# Fitting a helical minibinder to an LppX_LprAFG lipoprotein

A lone arginine stands out from an otherwise mostly greasy patch of strands and loops on an LppX_LprAFG lipoprotein from Chloroflexota. That patch is the site for a 94-residue helical minibinder. All the structures and binding effects here come from calculation, not experiment.

Target: MARRIIIMIFILMLAACNGGNEDEPAPNVHELIDRAAALMQDAQTFSLEIIAEGAPFVFLIEPPGIEPIEVSFNRAIGQYVTPGEIYATVNVNVGRLTLDAVVYANGDDQWFQIPPLVGWVNSDFAEGFNPTRLVGADSGFRAALVSIVDLEYVGRESINGVGVYHIAGTANGEDISNLLLSGLIDDMTGIVPVQIYLHQETGYPVRLIVEQPGTATETDPNTTWKVDVFDINEPSTIVPPEGA

Starting binder: DEEEKEITVERLERLMKELYRLYERIAEGLKERAGDSGGPEYQEEEKELLERMEELYEEIKKALEEEEGNDALYILLALLKIFFIFLYFSFKSN

Computed backbone of the complex, before any changes:
């Protein structure tokens, strides 16, 4: 009798210790989004990881003399340095091979490398690609974030031990596409669902999830893009190609 | 069945050697163009390299028509497609 009463009191005390956090008012999501956009506009360096899941994103390369070559995007991870330097590893499928390509850009100067092929190639392989679009006033993160409408606070979560605010919304696909694979996703149109995860302490974006409607196949759900942002304003580790 | 797959492997080895030689010629051509980006840079040697790669592409496709499901041939085709991507963008440069 007395032991059960003591256990019940102890359980109630634990619940009381946790109750305060559950009653905190929702943050102002418009202010959070506006702050995140401003912070990214001023970012000097950051790292990105972009993962495509679900139906593959496929783009075509059309060399003369053979059929178009399908290249399927899996993921990219890279570093950006203002005003327009980027170094990234891009994982793709070509036929039955999965491989990493390495890309470097500085303004209009573009380089790529495809192991096991030796050496860097200086070439305009990504026509229209401009790394400065990632943080410009009318482009990249800022344009993408301020274009999101129907903002709804979902709750607080943890991503890799980091406390985040989770916000849902919708965006015009054209406004979002420049953030994902700048110049490569020309056909993301219409209204797309987005999930936004903002660092509770710093206000920076941590994760953006974008669903691309109409891309499902018989075997795969719609393509979903996950963009992780990290190491913001950390010193660059970029090593440019020799001769760059 | 196994004997036929071994013959195809010998063809794969020959094709891989040809791909490596084509790559070496392209790498040499890119060095020359990087030093002098003016004028007509499409040389007969670069055109010949591309034609040789097209011939290899057709040969692998013919082999696949005869041996559908040969994983080694599909891997070789993917490698050749990667070389085509490499050449295509290398020749767009300058």
């Amino acid at each position: 009798m007395a032991r059960r009463i003591i256990i019940m009191i102890f359980i109630l005390m634990l619940a009381a210790c946790n109750g305060g956090n559950e009653d905190e008012p929702a943050p102002n999501v418009h202010e959070l989004i506006d702050r995140a956009a401003a912070l990214m506009q001023d970012a000097q360096t950051f790292s990105l990881e972009i993962i495509a899941e679900g139906a593959p994103f496929v783009f075509l390369i059309e060399p003369p003399g053979i059929e178009p070559i399908e290249v399927s995007f899996n993921r990219a991870i890279g570093q950006y340095v203002t005003p327009g330097e980027i170094y990234a590893t891009v994982n793709v499928n070509v036929g039955r091979l999965t491989l990493d390509a390495v890309v470097y850009a500085n303004g209009d100067d573009q380089w790529f490398q495809i192991p096991p092929l030796v050496g860097w190639v200086n070439s305009d392989f990504a026509e229209g690609f401009n790394p400065t679009r990632l943080v410009g006033a009318d482009s990249g993160f800022r344009a993408a974030l301020v274009s999101i409408v129907d903002l709804e606070y979902v709750g607080r979560e943890s991503i890799n031990g980091v406390g985040v605010y989770h916000i849902a919304g919708t965006a015009n696909g054209e406004d979002i596409s420049n953030l994902l694979l700048s110049g490569l996703i020309d056909d993301m149109t219409g209204i797309v669902p987005v999930q936004i995860y903002l660092h509770q302490e710093t206000g920076y974006p941590v994760r953006l999830i974008v669903e691309q409607p109409g891309t499902a196949t018989e075997t795969d759900p719609n393509t979903t893009w996950k963009v992780d942002v990290f190491d913001i304003n950390e010193p660059s580790t970029i090593v440019p190609p020799e001769g760059a | 069945d196994e004997e036929e797959k071994e013959i195809t492997v010998e063809r794969l080895e020959r094709l891989m050697k040809e791909l490596y030689r084509l790559y070496e010629r392209i790498a040499e051509g890119l060095k020359e163009r990087a030093g002098d980006s003016g004028g007509p840079e499409y040389q007969e040697e670069e055109k010949e390299l591309l034609e040789r790669m097209e011939e290899l592409y057709e040969e692998i496709k013919k082999a696949l028509e005869e041996e559908e499901g040969n994983d080694a041939l599909y891997i070789l085709l993917a490698l050749l497609k990667i070389f085509f991507i490499f050449l295509y963008f290398s020749f767009k440069s300058n």

The binder's third helix lies across the patch, while its second runs beside the target loop from Pro63 to Glu67. Each mutant is built on the best design so far, called the parent, and compared with it. Mutated residues always belong to the binder, and the partners they touch belong to the target.

## Glu54→Asp/Leu79→Met/Phe89→Lys

In the parent, Glu54 rests on the target's Gly65 and Leu79 on Leu97, while Phe89 sits among Ile61, Phe112 and Phe125. Predicted binding drops sharply, and no reliable complex emerges. A likely cause is the charged lysine entering a hydrophobic pocket.

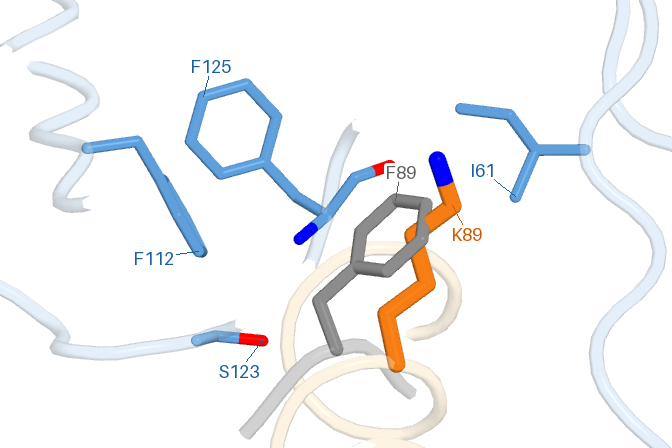
Phe89→Lys on the parent's pose near Ile61, Phe112 and Phe125, with old side chains gray, new ones orange and target residues blue. Throughout, dashed lines are the polar contacts of just the one model drawn; the discussion ignores those that don't recur across predictions.

## Lys61→Arg/Lys81→Trp/Phe83→Leu/Ile85→Tyr

The binder's Lys61 forms a salt bridge with Glu67. Lys81 lies against Ile69 and Val94, Ile85 touches the target's Ile61 and Ile69, and Phe83 has no regular partner. This mutant should bind far less tightly than the parent. Its placement is uncertain, perhaps because two large rings crowd the helix's contact face.

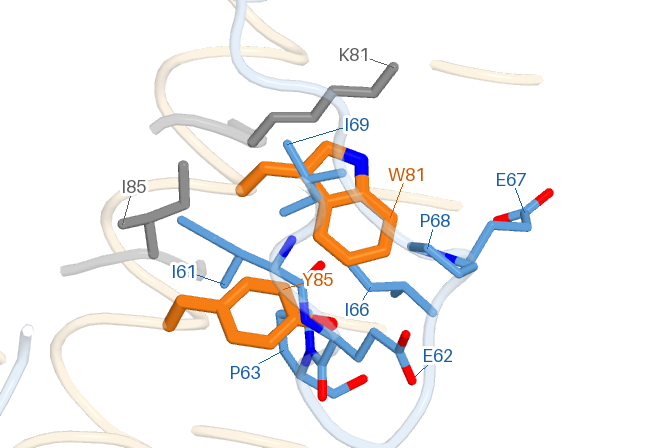
Lys81→Trp and Ile85→Tyr on the parent's pose, near target Ile61, Ile66 and Ile69.

## Glu54→Asn/Phe83→Tyr/Ile85→Phe

Glu54 borders Gly65, Phe83 makes no lasting contact, and Ile85 nestles against two target isoleucines. Modelled binding is badly impaired, with no dependable pose. Phenylalanine is hydrophobic like isoleucine, so if position 85 is responsible, size or shape is the likelier problem.

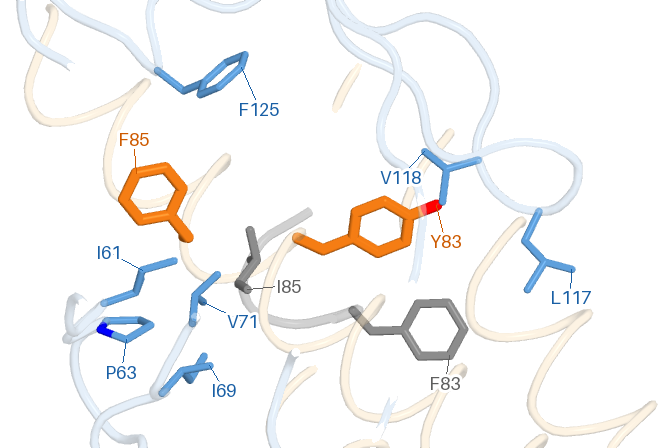
Ile85→Phe and Phe83→Tyr, with target Ile61, Ile69, Leu117 and Phe125.

## Glu54→Asp/Phe84→His/Phe89→His

Alongside the Glu54 contact with Gly65, Phe84 covers Pro63 and Ile66, and Phe89 fills the pocket by Phe112 and Phe125. Computed binding falls steeply, and the binder finds no clear seat. Histidine keeps a ring at both phenylalanine positions, but it may be too polar for these surroundings.

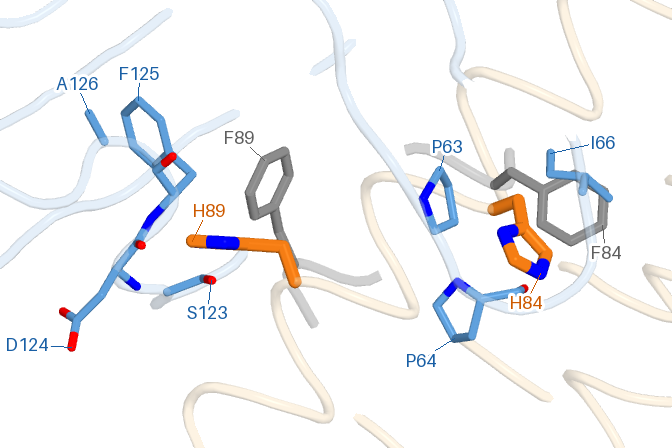
Phe89→His and Phe84→His on the parent's pose, near target Pro63, Ile66 and Phe125.

## Asp71→Leu/Ala78→Val/Ile82→Met/Phe86→Ile

The binder's Asp71 pairs with the lone arginine, Arg96. Ala78 touches Leu97, Ile82 meets Val94 and Leu99, and Phe86 leans on Phe112 and Val121. The mutant is expected to bind less tightly than the parent.

Leu71 finds no stable partner. Val78 reaches Val94, but Met82 and Lys81 lose it, and Leu79 leaves Leu97. Ile86 shifts to Ile114 and Val118. The lost salt bridge and packing may outweigh new hydrogen bonds from the binder's Tyr23 and Tyr74 to the target backbone.

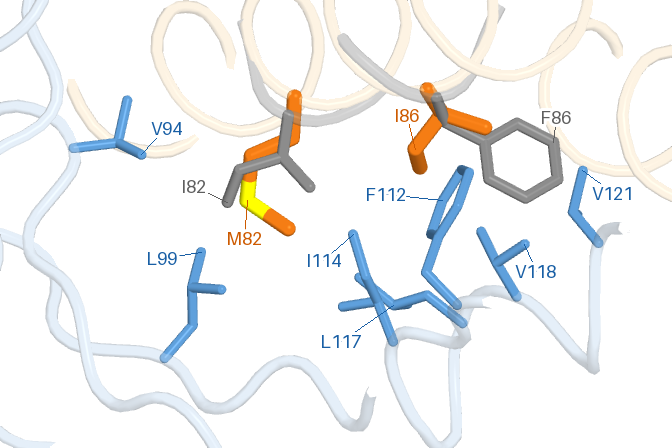
Ile82→Met and Phe86→Ile, with target Val94, Leu99, Ile114 and Val118.

## Tyr23→Phe/Ile82→Phe/Phe86→Asn/Lys92→Met

Tyr23, on the first helix, touches Leu117. Ile82 and Phe86 cover the stretch around Leu99 and Phe112, while Lys92 only grazes Asp124 and Glu127. Predicted binding is severely weakened, leaving no credible complex. Extra bulk at 82 and a polar amide at 86 could both disturb the hydrophobic fit.

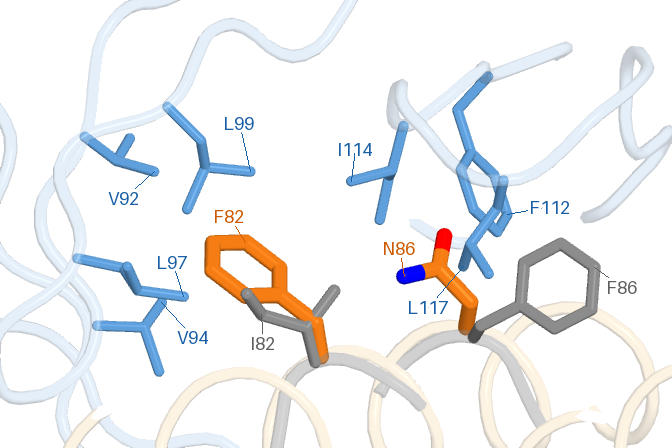
Ile82→Phe and Phe86→Asn on the parent's pose, near target Val94, Leu99 and Phe112.

## Phe83→Val/Phe84→Tyr/Phe89→Arg

Of these phenylalanines, Phe83 has no fixed partner, Phe84 lies on Pro63 and Ile66, and Phe89 occupies the Phe125 pocket. Binding plunges in the model, and the pose is unresolved. As with lysine, burying a positive charge at 89 is a plausible cost.

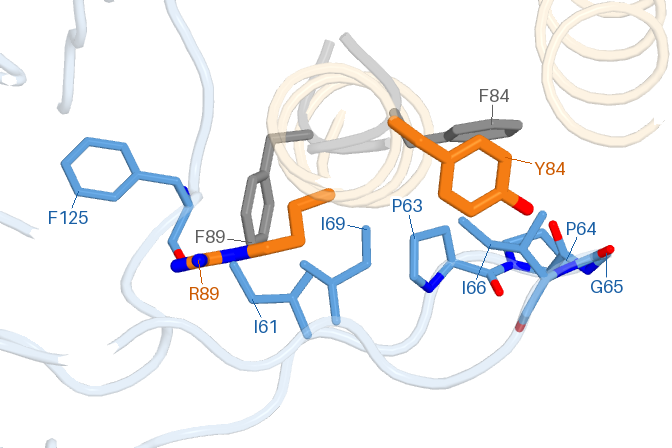
Phe89→Arg and Phe84→Tyr on the parent's pose, near target Pro63, Ile66 and Phe125.

## Tyr23→Lys/Tyr57→Asn/Tyr88→Asn

Tyr23 meets Leu117, Tyr57 rests on Ile66 and hydrogen-bonds to Glu67, and Tyr88 covers Ile61, Pro63 and Pro64. This mutant should bind much more weakly than the parent. No convincing pose remains, possibly because so much ring surface disappears at once.

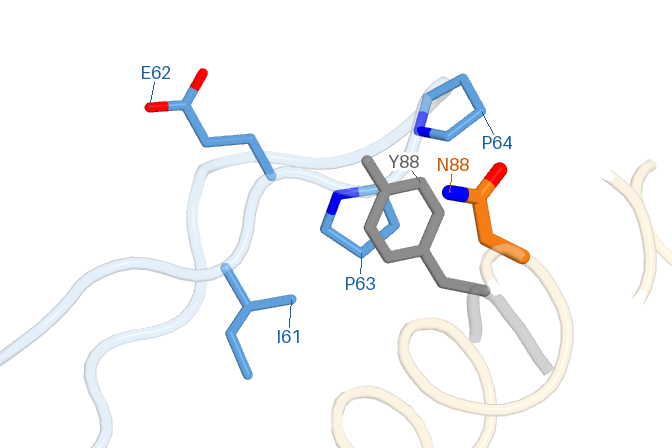
Tyr88→Asn on the parent's pose, beside target Ile61, Pro63 and Pro64.

## Glu54→Met/Ala78→Leu/Phe84→Tyr/Phe89→Thr

Glu54 and Phe84 flank the target's Gly65 loop, Ala78 sits against Leu97, and Phe89 reaches Phe112 and Phe125. Computed binding is greatly impaired, with no trustworthy arrangement. Leucine may be too large for position 78, and threonine too small and polar for 89.

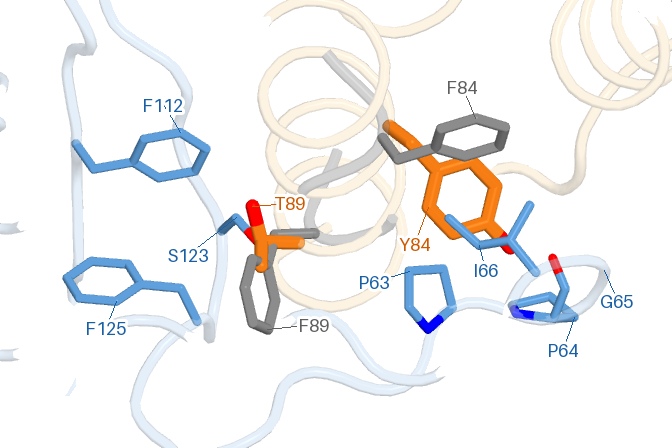
Phe84→Tyr and Phe89→Thr on the parent's pose, near target Pro63, Ile66, Phe112 and Phe125.

## Tyr23→Trp/Glu54→His/Lys81→Gly

These positions contact Leu117, Gly65 and the Ile69–Val94 pair, respectively. Predicted binding drops a long way, and the binder's position is unclear. Glycine removes the hydrocarbon stem that Lys81 lays on the target, and it may also loosen the helix.

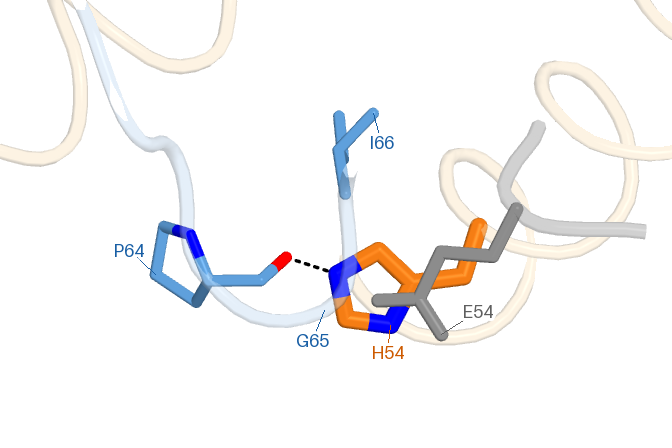
Glu54→His beside target Pro64, Gly65 and Ile66.

## Lys61→Pro/Ile82→Ala/Tyr88→Trp

Lys61 supplies the salt bridge to Glu67, Ile82 fits against Val94 and Leu99, and Tyr88 lies over Pro63 and Pro64. The mutant should bind far more weakly, and it has no reliable pose. Proline cannot form the salt bridge and tends to break helices, while alanine probably leaves a gap at 82.

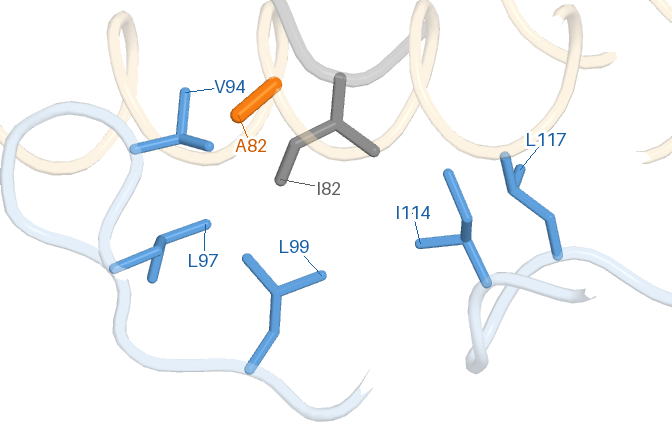
Ile82→Ala on the parent's pose, near target Val94, Leu97 and Leu99.

## Tyr23→Phe/Lys81→Met/Phe89→Leu/Ser90→Met

Tyr23 touches Leu117, Lys81 spans Ile69 and Val94, Phe89 sits by Phe125, and Ser90 brushes Val121 and Ser123. Modelled binding is much worse, without a settled complex. All four replacements are hydrophobic, and the contacts offer no clear explanation.

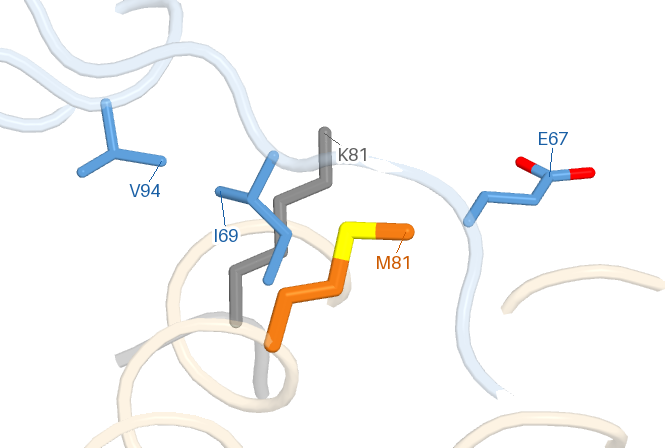
Lys81→Met with target Glu67, Ile69 and Val94.

## Ile82→Met/Ser90→Thr/Lys92→Arg/Ser93→Arg

Ile82 contacts Val94 and Leu99, while Ser90 and Lys92 only skim the target. Ser93 rests on Ser123 and hydrogen-bonds to the Asn122 backbone. Binding declines, according to the model.

Met82 adds Ile114, Thr90 settles on Val121, and Arg92 bonds to the Asp124 backbone. Arg93, however, makes no consistent contact, and losing the serine's hold may outweigh those gains.

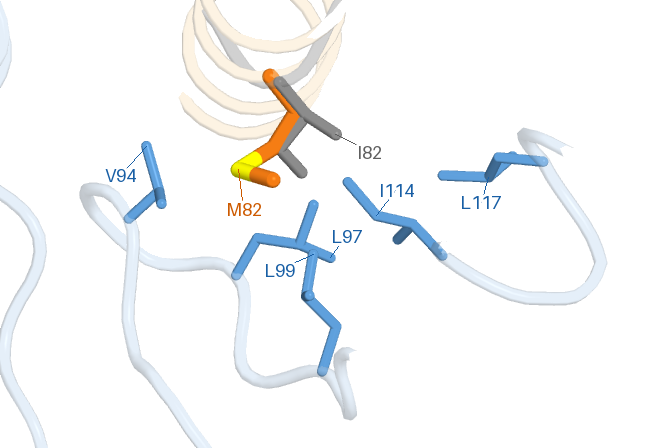
Ile82→Met with target Val94, Leu99 and Ile114.

## Ile85→Thr/Phe86→Ile/Tyr88→Phe/Phe89→His

These neighbours on the third helix cover the target's Ile61, Ile69, Pro63, Phe112 and Phe125. The mutant is expected to bind much less tightly, and no firm pose appears. Threonine at 85 and histidine at 89 put polar groups into the greasy centre, which is probably costly.

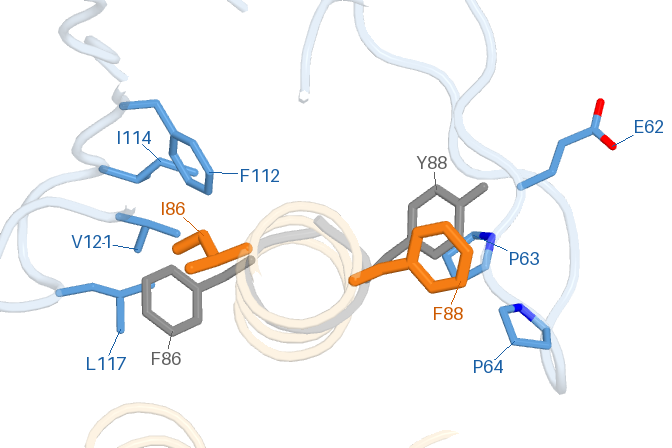
Phe86→Ile and Tyr88→Phe on the parent's pose, near target Pro63, Phe112 and Val121.

## Tyr57→Asn/Ile82→Met/Phe89→Leu

Tyr57 holds Ile66 and Glu67, Ile82 touches Val94 and Leu99, and Phe89 meets Ile61, Phe112 and Phe125. Predicted binding suffers heavily, with the placement left in doubt. Tyr57→Asn is the least conservative mutation and a reasonable suspect, though it is never tested alone.

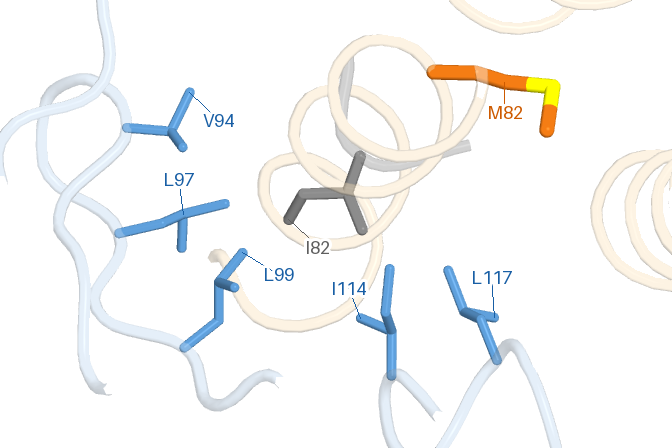
Ile82→Met among target Val94, Leu97, Leu99 and Ile114.

## Leu50→His/Ala78→Ser/Lys92→Ala

The parent is still the starting design. Its Leu50 has no regular target partner, Ala78 touches Leu97, and Lys92 grazes Asp124 and Glu127. Computed binding rises, and this mutant becomes the parent.

His50 rests on Pro64 and hydrogen-bonds to its backbone. Ser78 keeps Leu97, adds Gly95 and bonds to the Arg96 backbone, while Ala92 makes only glancing contact. Nearby, Ile82 gains Leu97 and Ile85 gains Val94. Polar groups that satisfy exposed loop backbone plausibly help, though the credit belongs to the set.

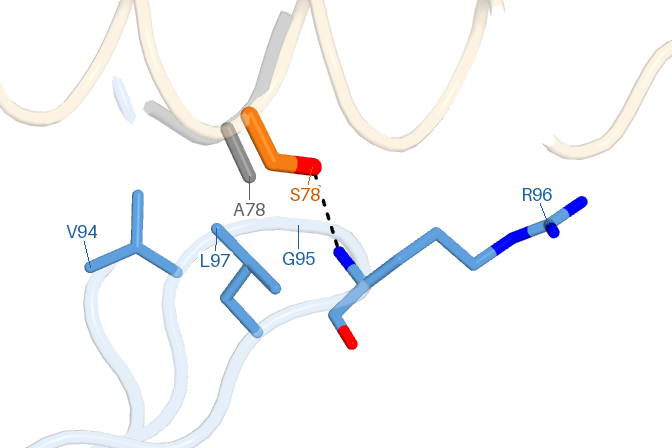
Ala78→Ser with target Val94, Gly95, Arg96 and Leu97.

## Tyr23→Met/Asp71→Trp/Tyr74→Arg/Phe86→Gln

In the new parent, Tyr23 touches Leu117 and Val118, Asp71 and Tyr74 engage Arg96, and Phe86 covers Phe112, Ile114 and Val121. This mutant should bind less tightly than that parent.

Met23 hardly reaches Leu117, Gln86 retains only Phe112, and Leu79 slips off Leu97. Trp71 lies against Arg96 without a salt bridge, and Arg74 brings a second positive charge close to it. Repulsion and thinner packing probably both contribute.

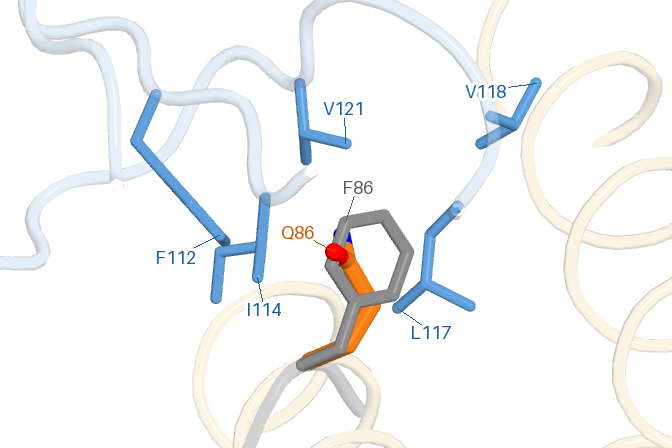
Phe86→Gln with target Phe112, Ile114, Val118 and Val121.

## Glu58→Tyr/Phe86→Ile/Tyr88→Glu/Phe89→Leu

Glu58 sits near the like-charged Glu67. Phe86 covers Phe112, Ile114 and Val121, Tyr88 lies along Ile61 to Pro63, and Phe89 fills its pocket. Predicted binding improves, and these mutations are kept.

Tyr58 rests on Ile66 and hydrogen-bonds to the Gly65 backbone. Ile86 meets Ile114 and Val118, Glu88 still touches Ile61 and Pro63, and Leu89 keeps Phe112, Phe125 and the backbone bond to Ser123. Tyr23 trades its Val118 contact for a bond to the Leu117 backbone, while His50 loses its hydrogen bond.

Replacing a repulsion with useful contacts at 58 is an attractive explanation, but it is not isolated. Ile86 and Leu89 both appeared in weaker mutants, so their value may depend on their company.

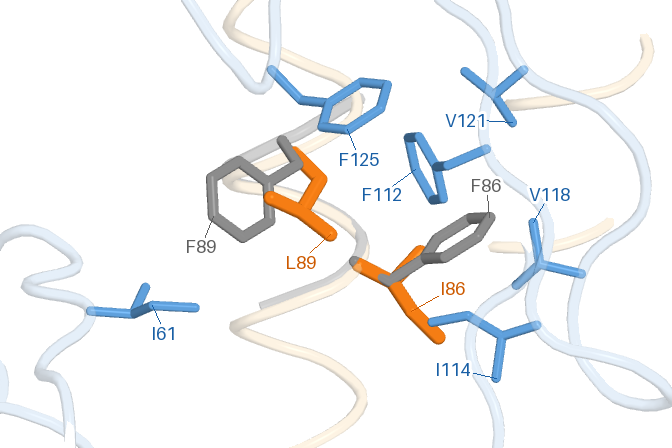
Phe89→Leu and Phe86→Ile, with target Phe112, Ile114, Val118 and Phe125.

## The final design

The best design overall combines Leu50→His/Ala78→Ser/Lys92→Ala with Glu58→Tyr/Phe86→Ile/Tyr88→Glu/Phe89→Leu. It is predicted to bind far better than the start, with a confidently modelled interface.

Final binder: DEEEKEITVERLERLMKELYRLYERIAEGLKERAGDSGGPEYQEEEKELHERMEELYYEIKKALEEEEGNDALYILLSLLKIFFIILELSFASN

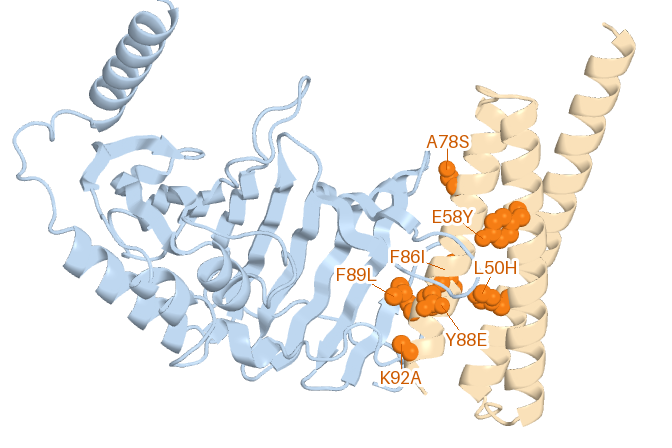
The final complex, with the target pale blue, the binder pale orange and the side chains that differ from the start as orange spheres.

## What this target wants

The predictions favor a hydrophobic face on the third helix: Leu79 and Ile82 against the target strand carrying Leu97, Phe84 by Pro63, Ile85 on Ile61 and Ile69, and Ile86 and Leu89 toward Ile114 and Phe125. Lys81 contributes packing too. Positions 86 and 89 need not be aromatic, and 88 can accept glutamate.

Around that core, they favor partners for the loops. The binder's Asp71 and Tyr74 meet Arg96, with a small serine at 78 bonding to its backbone. Tyr57 and Lys61 hold Glu67, while His50, Glu54 and Tyr58 line the loop from Pro64 to Ile66. Tyr23 and Ser93 are worth keeping at the other edge.

Every mutation came in a group, so the warnings are inferences. The predictions argue against polar or charged residues at 86 and 89, large rings at 81, 82 and 85, helix breakers within the interface, and like charges beside the target's Arg96 or Glu67.